# Side-chain requirements of a minibinder against HybG

A binder for the gammaproteobacterial hydrogenase maturation factor HybG faces a chemically mixed site. Nonpolar side chains lie among charged groups and stretches of backbone, spread over strands, helices and loops. Covering such a surface displaces water, so the benefit of burying its nonpolar parts must be weighed against the cost of desolvating its polar ones.

The target sequence was: MCIGIPGQICEIGPGNSALIEVSGAKRDVDLTLVGTHDENGHSRVGQWVLVHVGFAMSVIDEQEARETLEALHNMYEVEPDVGVLLYPEDHR

The starting design, a 94-residue helical minibinder, was: SLLEYRAKRYKEFKDRADRNDYFAKLGLRQGKSAFKRLKQRAKVEDDPKKKAMMKAAIKILEDLGFDGIDELPKEERYFLIFLLKVLLQIIVHN

Backbone model:
């Protein structure tokens, strides 16, 4: 059971790549599934996505992002292993 | 208050079974959203290889009953969500 993490798109790179921000830390993400532009042709910069294993699963609004982050933070308070999702560390 | 809210949430998650149920409900909601996105993306994908992979994944999940996932037993819901995520990983990494 893997939970997607909300992130806000900061920058869109070449191809389907993007840079997102999750709890103050930036990560690379693939936008193949959601696209780099919405149905009206506007860039997704500033929009929120749910991220799973380096790719965006869906586009969410700010309210859904806030509720999901609150749920994850509440879970982190009683289940420290949730911190891997919120605050990933480099490892080999 | 915020402190009272967090204390209430903490008590709600004292039982491991309740924590697993909360994670399962969140995962189900996220998975349904991702499947809807996959269907939308397949309609507009310009890369024929990726489009074909998306259509194949959709057919597999529909044949297994993903559209009726709320009526499925809990273990079948978990399997379909897991399968969806595996298929999405295959699509985005190829």
């Amino acid at each position: 059971m893997c939970i997607g993490i909300p992130g806000q798109i900061c920058e869109i790179g070449p191809g389907n790549s993007a840079l997102i921000e999750v709890s103050g830390a930036k990560r690379d993400v693939d936008l193949t599934l959601v696209g780099t532009h919405d149905e009206n042709g506007h860039s997704r910069v500033g929009q929120w996505v749910l991220v799973h294993v380096g790719f965006a699963m869906s586009v969410i609004d700010e309210q859904e992002a806030r509720e999901t982050l609150e749920a994850l933070h509440n879970m982190y308070e009683v289940e420290p292993d949730v911190g891997v999702l919120l605050y990933p560390e480099d490892h080999r | 208050s915020l402190l009272e809210y967090r204390a209430k949430r903490y008590k709600e998650f004292k039982d491991r079974a309740d924590r697993n149920d909360y994670f399962a409900k969140l995962g189900l909601r996220q998975g349904k959203s991702a499947f809807k996105r996959l269907k939308q993306r397949a309609k507009v994908e310009d890369d024929p290889k990726k489009k074909a992979m998306m259509k194949a994944a959709i057919k597999i999940l529909e044949d297994l009953g993903f559209d009726g996932i709320d009526e499925l037993p809990k273990e079948e819901r978990y399997f379909l969500i897991f399968l969806l995520k595996v298929l999405l990983q295959i699509i985005v990494h190829n």

All structures and binding effects described here were predicted by computation, and none was measured. Each mutant was made from the best design so far and compared with it.

## Helices 1 and 2 of the binder

The first mutant, R9H/L38E, replaced Arg9 in helix 1, which had no stable target contact, and Leu38 in helix 2, which rested against the target's Leu33. Binding was expected to decrease relative to the starting design. No reliable bound arrangement emerged, and the pair was dropped. A carboxylate beside Leu33 may have been costly, although the two replacements were not separated.

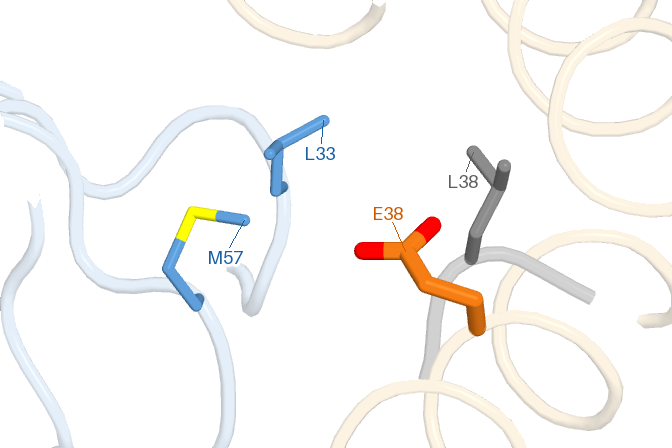
L38E is shown near the target's Leu33 and Met57, with the old side chain gray, the new one orange and target residues blue. The close-ups each come from a single predicted structure, whose polar contacts are dashed; the discussion ignores those that don't recur across predictions.

F23Y added a hydroxyl to a helix 2 ring that lay against the target's Ile3 and Met75. The mutant was predicted to underperform the starting design and was set aside. It could not be placed confidently on the target, so its contacts offered no explanation.

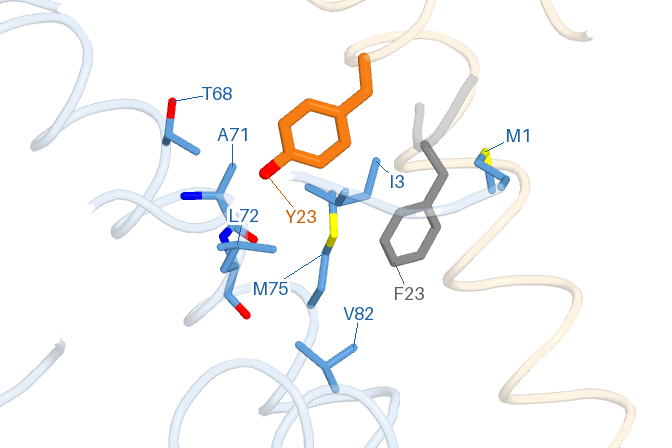
F23Y is laid onto the earlier design's pose, among target residues including Ile3, Leu72 and Met75.

Y10R put a positive charge at a helix 1 position with no persistent target contact. It was predicted to leave binding about unchanged and was not kept. Arg10 formed a salt bridge with the target's Glu77, while the binder's Gln89 lost its hydrogen bond to the target's His52, so gain and loss may have cancelled.

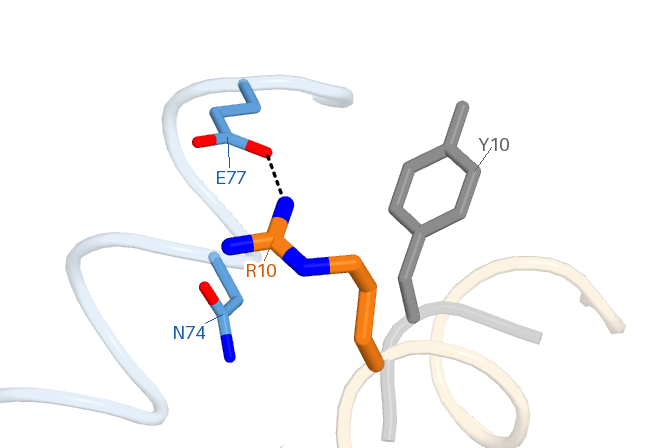
Y10R is shown near the target's Asn74 and Glu77, with the old binder laid onto the new pose.

Y22D exchanged a helix 2 tyrosine, which covered the target's Ala71 and Met75, for a short acidic residue. Introducing it raised predicted binding, and the mutant became the best design so far. Asp22 only grazed Met75, but the binder shifted: its Arg16 gained salt bridges with the target's Glu79 and Asp81, and its Leu26 reached the target's Leu72. Removing the bulky ring probably allowed a better fit elsewhere.

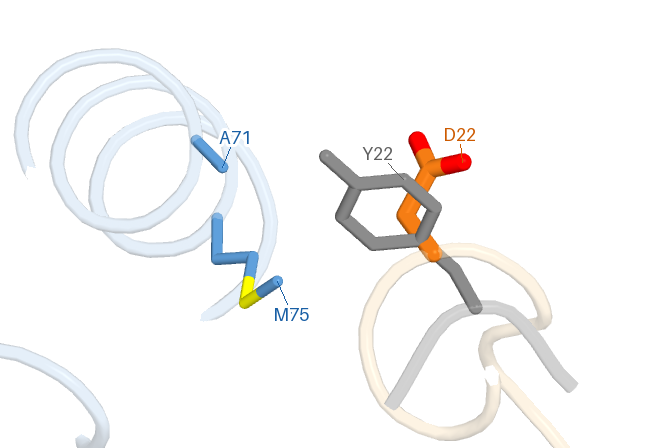
Y22D is shown beside the target's Ala71 and Met75.

R37N altered an arginine farther along helix 2 that touched the target's Leu33, Val34 and Val59 and lay near its Arg44. In the model, the replacement made the binder far stickier toward the target, and it was carried forward. Asn37 hydrogen-bonded to the backbone of the target's Leu33 and Met57 and leaned against Ser58. The gain plausibly came from removing repulsion between two arginines while supplying a short amide suited to pairing with peptide groups. Elsewhere, the binder's Arg9 gained a hydrogen bond to the target's Met1 backbone, and its Leu26 and Leu88 met the target's Thr68 and Met57, respectively, although its Arg29 lost a hydrogen bond to Thr68.

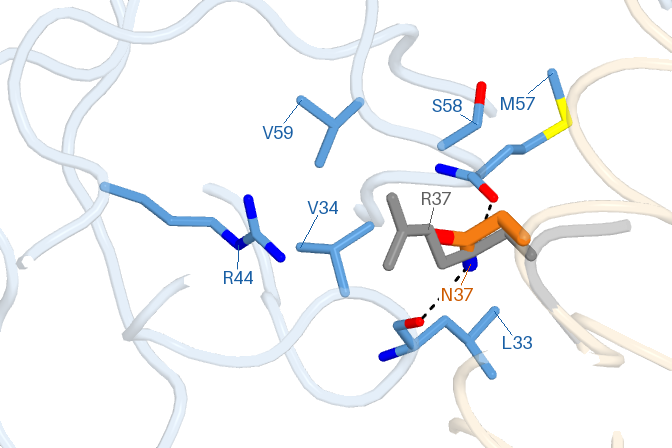
R37N is shown with target residues including Leu33, Arg44, Met57 and Ser58.

## The rim of the interface

R9M replaced the arginine that now touched the target's Met1 and bonded to its backbone. Binding was expected to stay level with the best design so far, and Arg9 was retained. Met9 lay against the target's Met1 and Cys2, suggesting that nonpolar contact could substitute for the hydrogen bond, or that the bond contributed little.

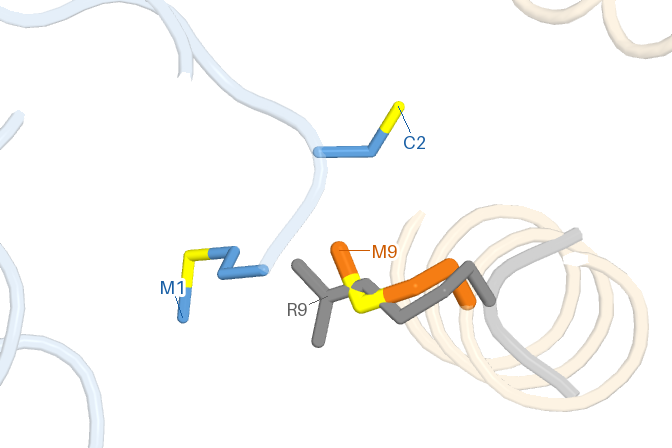
R9M is shown beside the target's Met1 and Cys2.

K50N shortened a helix 3 side chain that rested on the target's Thr32. The mutant was predicted to perform like the best design so far and was not adopted. Asn50 scarcely reached Thr32; the binder's Arg41 gained contact with the target's Val34, and its Leu26 parted from the target's Thr68. These small exchanges apparently had little net effect.

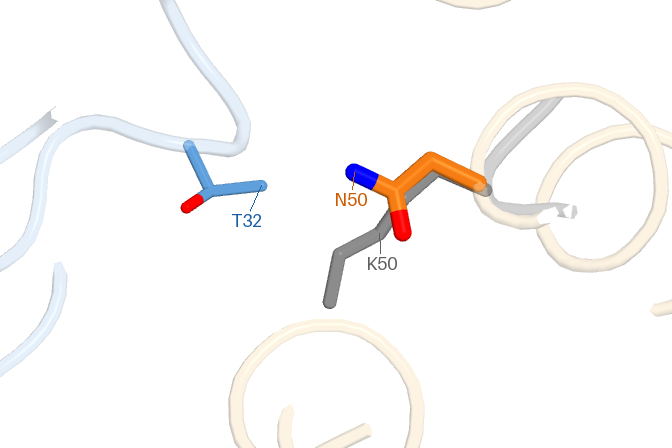
K50N is shown beside the target's Thr32.

R19L/G27E changed Arg19 in helix 1, a salt-bridge partner of the target's Glu79, and Gly27 in helix 2, which just brushed the target's Ile3. The pair left computed binding essentially unchanged and was not kept. Leu19 contacted the target's Met75 and Glu79, and Glu27 its Met1 and Ile3. The binder's Arg41 again reached Val34, but its Arg9 lost the bond to Met1 and its Phe13 left the target's Cys2. New packing may have offset the lost interactions.

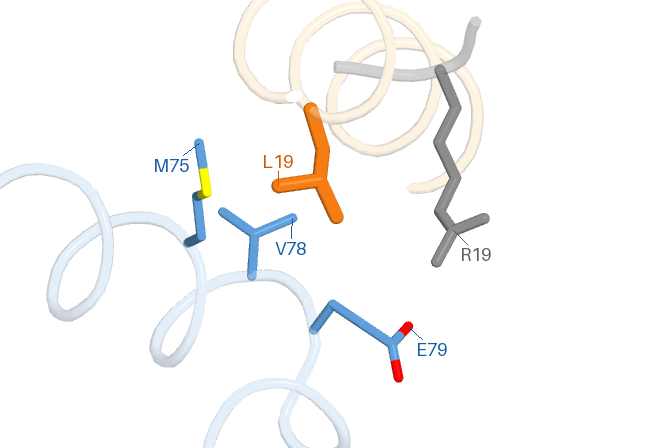
R19L is shown with the target's Met75, Val78 and Glu79, with the old binder laid onto the new pose.

N20M replaced a binder loop residue in marginal contact with the target's Met75 and Glu79. Introducing it lowered predicted binding, so Asn20 stayed. Met20 found no lasting partner, and the binder's Arg9, Phe13 and Leu26 lost interactions with the target's Met1, Cys2 and Thr68, respectively. Asparagine often suits turns, and here it may have helped to position the two flanking helices.

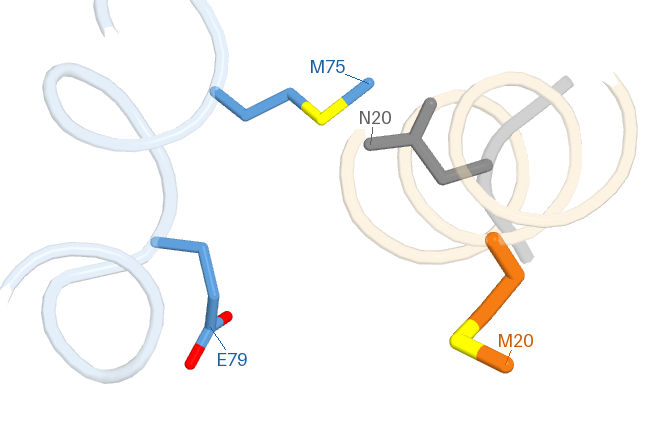
N20M is shown near the target's Met75 and Glu79.

## The target's strands and the Gly4 backbone

F82L/L88V reduced two nonpolar side chains in helix 4: Phe82 touched the target's Cys2, and Leu88 sat against its Leu33, Phe55 and Met57. Binding was expected to fall far below that of the best design so far, and the mutant was discarded. Val88 kept the same partners, but Leu82 had no stable contact. The binder's Lys85 and Ile91 also lost the target's Met57 and Leu33, respectively, and Arg9 lost its backbone bond. The smaller side chains probably filled this surface less well, though neither could be blamed alone.

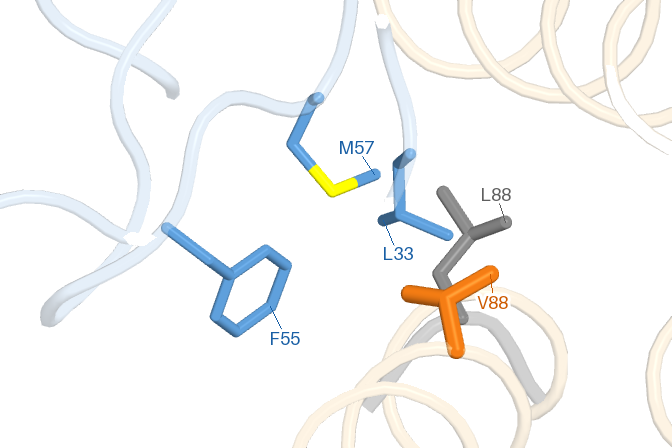
L88V is shown against the target's Leu33, Phe55 and Met57.

Q30R replaced a helix 2 glutamine that hydrogen-bonded to the target's Gly4 backbone and fitted against Gly4 and Leu50. The mutant was predicted to underperform the best design so far by a wide margin and was dropped. No dependable complex was obtained, perhaps because a longer, charged side chain could not be accommodated.

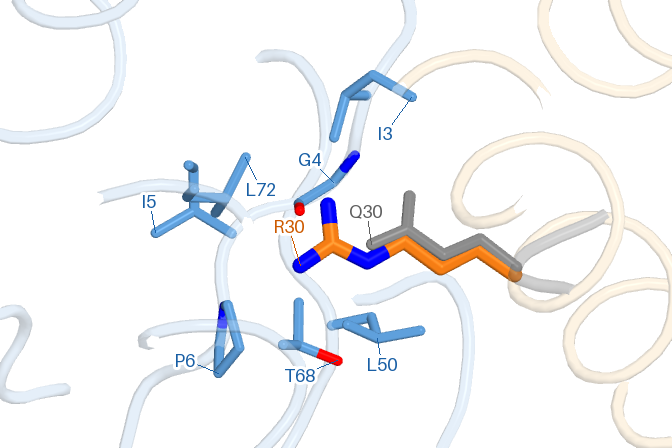
Q30R is laid onto the earlier design's pose, near target residues including Ile3, Gly4 and Leu50.

R9I/Q30I placed isoleucine at two binder positions that had bonded to the target's backbone, at Met1 and Gly4. The pair greatly weakened modelled binding and was not kept. The bound arrangement was again uncertain. Since position 9 had tolerated methionine, the likelier cause was Ile30, whose branched side chain cannot form hydrogen bonds, but that replacement was not tested alone.

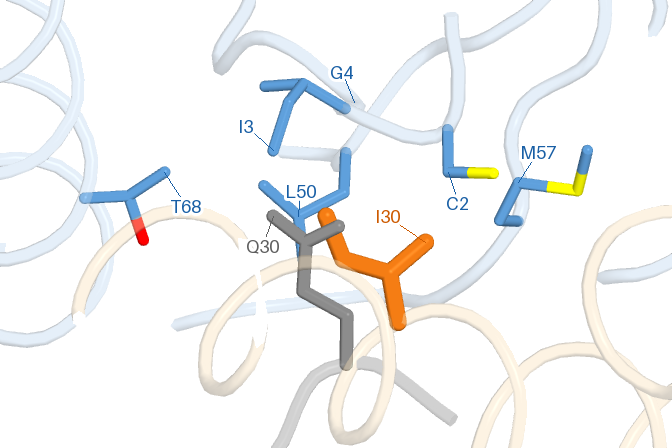
Q30I is shown with target residues including Gly4, Leu50 and Met57.

Q30N kept the amide that had met the target's Gly4 but shortened its tether by one methylene. This rendered the binder far less sticky in the prediction, and Gln30 was retained. With no trustworthy pose, the reason could only be inferred, but all three replacements were consistent with a need for both the amide and the reach of glutamine.

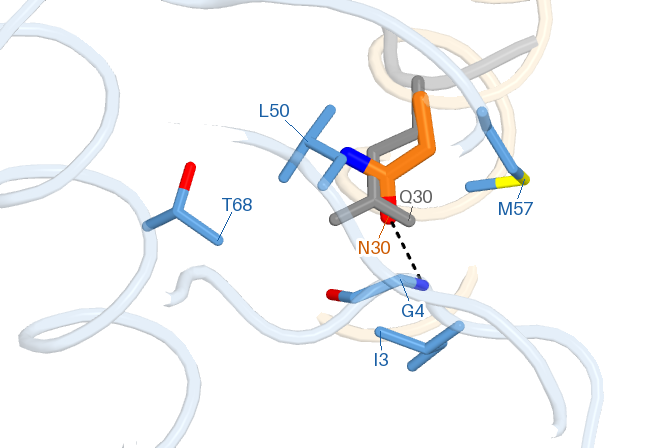
Q30N is shown with target residues including Ile3, Gly4 and Leu50.

## Around the target's Cys2

R9W/K85R changed Arg9, the partner of the target's Met1, and Lys85 in helix 4, which bonded to the target's Cys2 backbone and lay along Cys2, His52 and Met57. Binding was expected to remain level with the best design so far, and neither replacement was adopted. Trp9 touched the target's Met1, Cys2 and His52, while Arg85 preserved the lysine's interactions and added the target's Ile3. Both positions seemed to accept larger groups without net benefit.

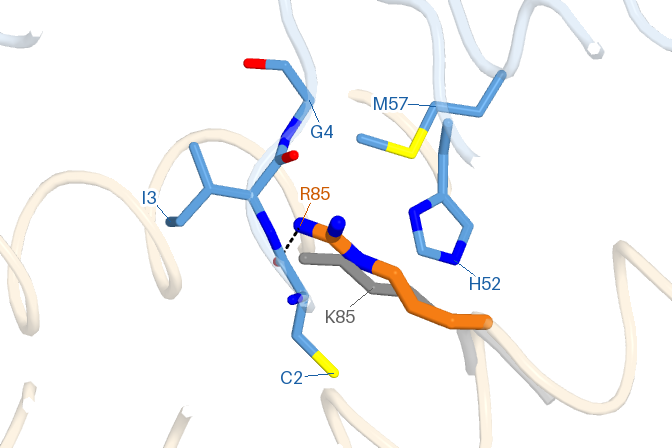
K85R is shown with target residues including Cys2, Ile3, His52 and Met57.

F23Y/G27A altered neighbouring turns of helix 2, where Phe23 contacted the target's Ile3 and Met75 and Gly27 only skimmed Ile3. The mutant was predicted to outperform the best design so far, and both replacements were carried forward. Tyr23 kept the ring's contacts, added the target's Met1 and hydrogen-bonded to its Cys2 backbone. Ala27 lightly touched Cys2 and Ile3, and the binder's Arg9 lost its bond to Met1.

F23Y alone had been unfavorable in the starting design, so its effect appeared to depend on context. Alanine may have steadied the helix, or the intervening Y22D and R37N may have brought the hydroxyl within reach of a partner. These possibilities were not distinguished.

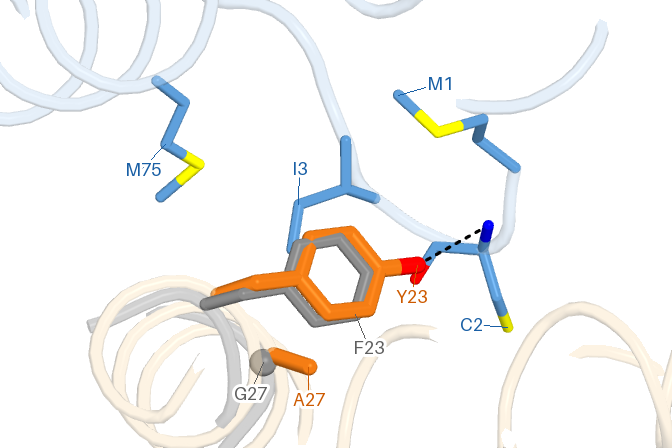
F23Y/G27A is shown with the target's Met1, Cys2, Ile3 and Met75.

K85T put a short, branched residue in place of the lysine that spanned the target's Cys2, His52 and Met57. Introducing it left predicted binding intact, and it was not adopted. Thr85 touched only Cys2, and neither it nor the binder's Tyr23 bonded to that residue's backbone, which suggested that those hydrogen bonds were dispensable.

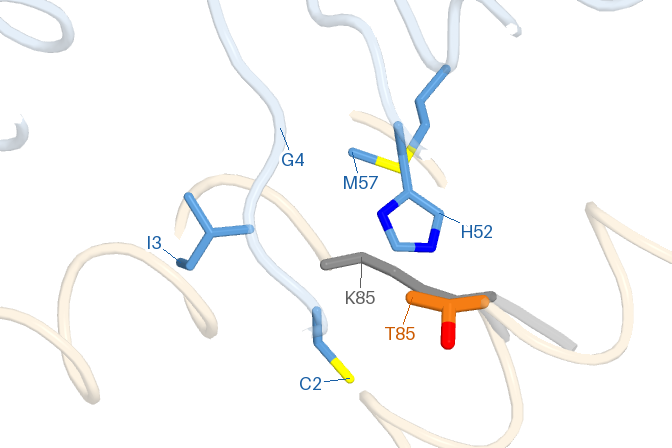
K85T is shown near target residues including Cys2, His52 and Met57.

F13S/K85I replaced the same lysine together with Phe13 in helix 1, whose ring rested on the target's Cys2. The pair weakened computed binding and was dropped. Ile85 contacted the target's Cys2 and His52, but Ser13 had no consistent partner, and the binder's Arg16 lost its contact with Met1 and its salt bridges to Glu79 and Asp81. New contacts from the binder's Arg19 and Ile81 to the target's Val78 and Cys2 evidently did not compensate. The tolerance of position 85 pointed toward loss of the ring as the cause, although F13S was not isolated.

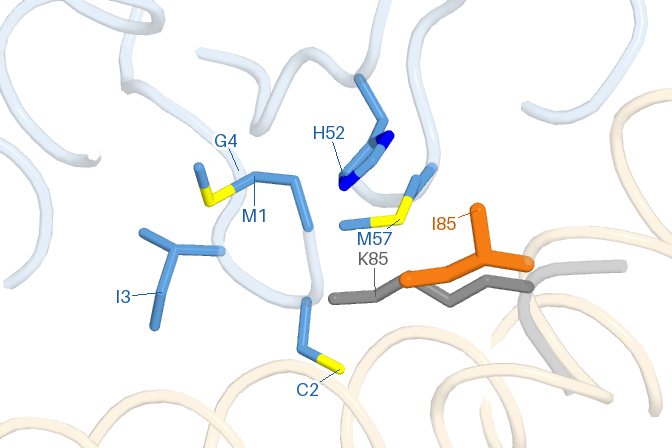
K85I is shown near target residues including Cys2, His52 and Met57.

## The interface as a whole

The best design overall carried Y22D/F23Y/G27A/R37N. It was predicted to bind far better than the starting design, and its interface was modelled with confidence.

Its sequence was: SLLEYRAKRYKEFKDRADRNDDYAKLALRQGKSAFKNLKQRAKVEDDPKKKAMMKAAIKILEDLGFDGIDELPKEERYFLIFLLKVLLQIIVHN

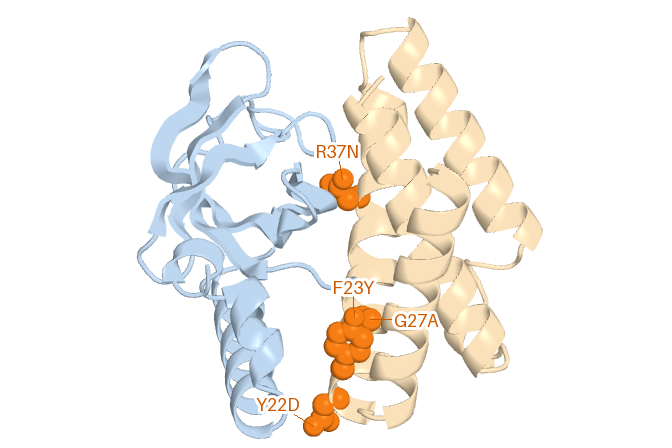
The whole final complex is shown with the target pale blue, the binder pale orange and the side chains that differ from the start as orange spheres.

The predictions favored neutral amides on helix 2 that reached the target's backbone: Gln30 at Gly4, and Asn37 at Leu33 and Met57. Around these they favored large nonpolar side chains, with the binder's Phe13 and Phe82 on the target's Cys2 and its Leu88 on Leu33, Phe55 and Met57, although that evidence came from paired replacements. Aspartate was preferred to tyrosine at binder position 22, in a pose that let Arg16 pair with the target's Glu79 and Asp81. Tyr23 was favored only alongside Ala27 in the later background, while binder positions 9, 10, 50 and 85 tolerated some change.

The predictions argued against a positive charge near the target's Arg44, any of the tested alternatives to the binder's Gln30, methionine in place of its loop residue Asn20, shrinking its Phe82 and Leu88 together and, less certainly, an acidic side chain beside the target's Leu33.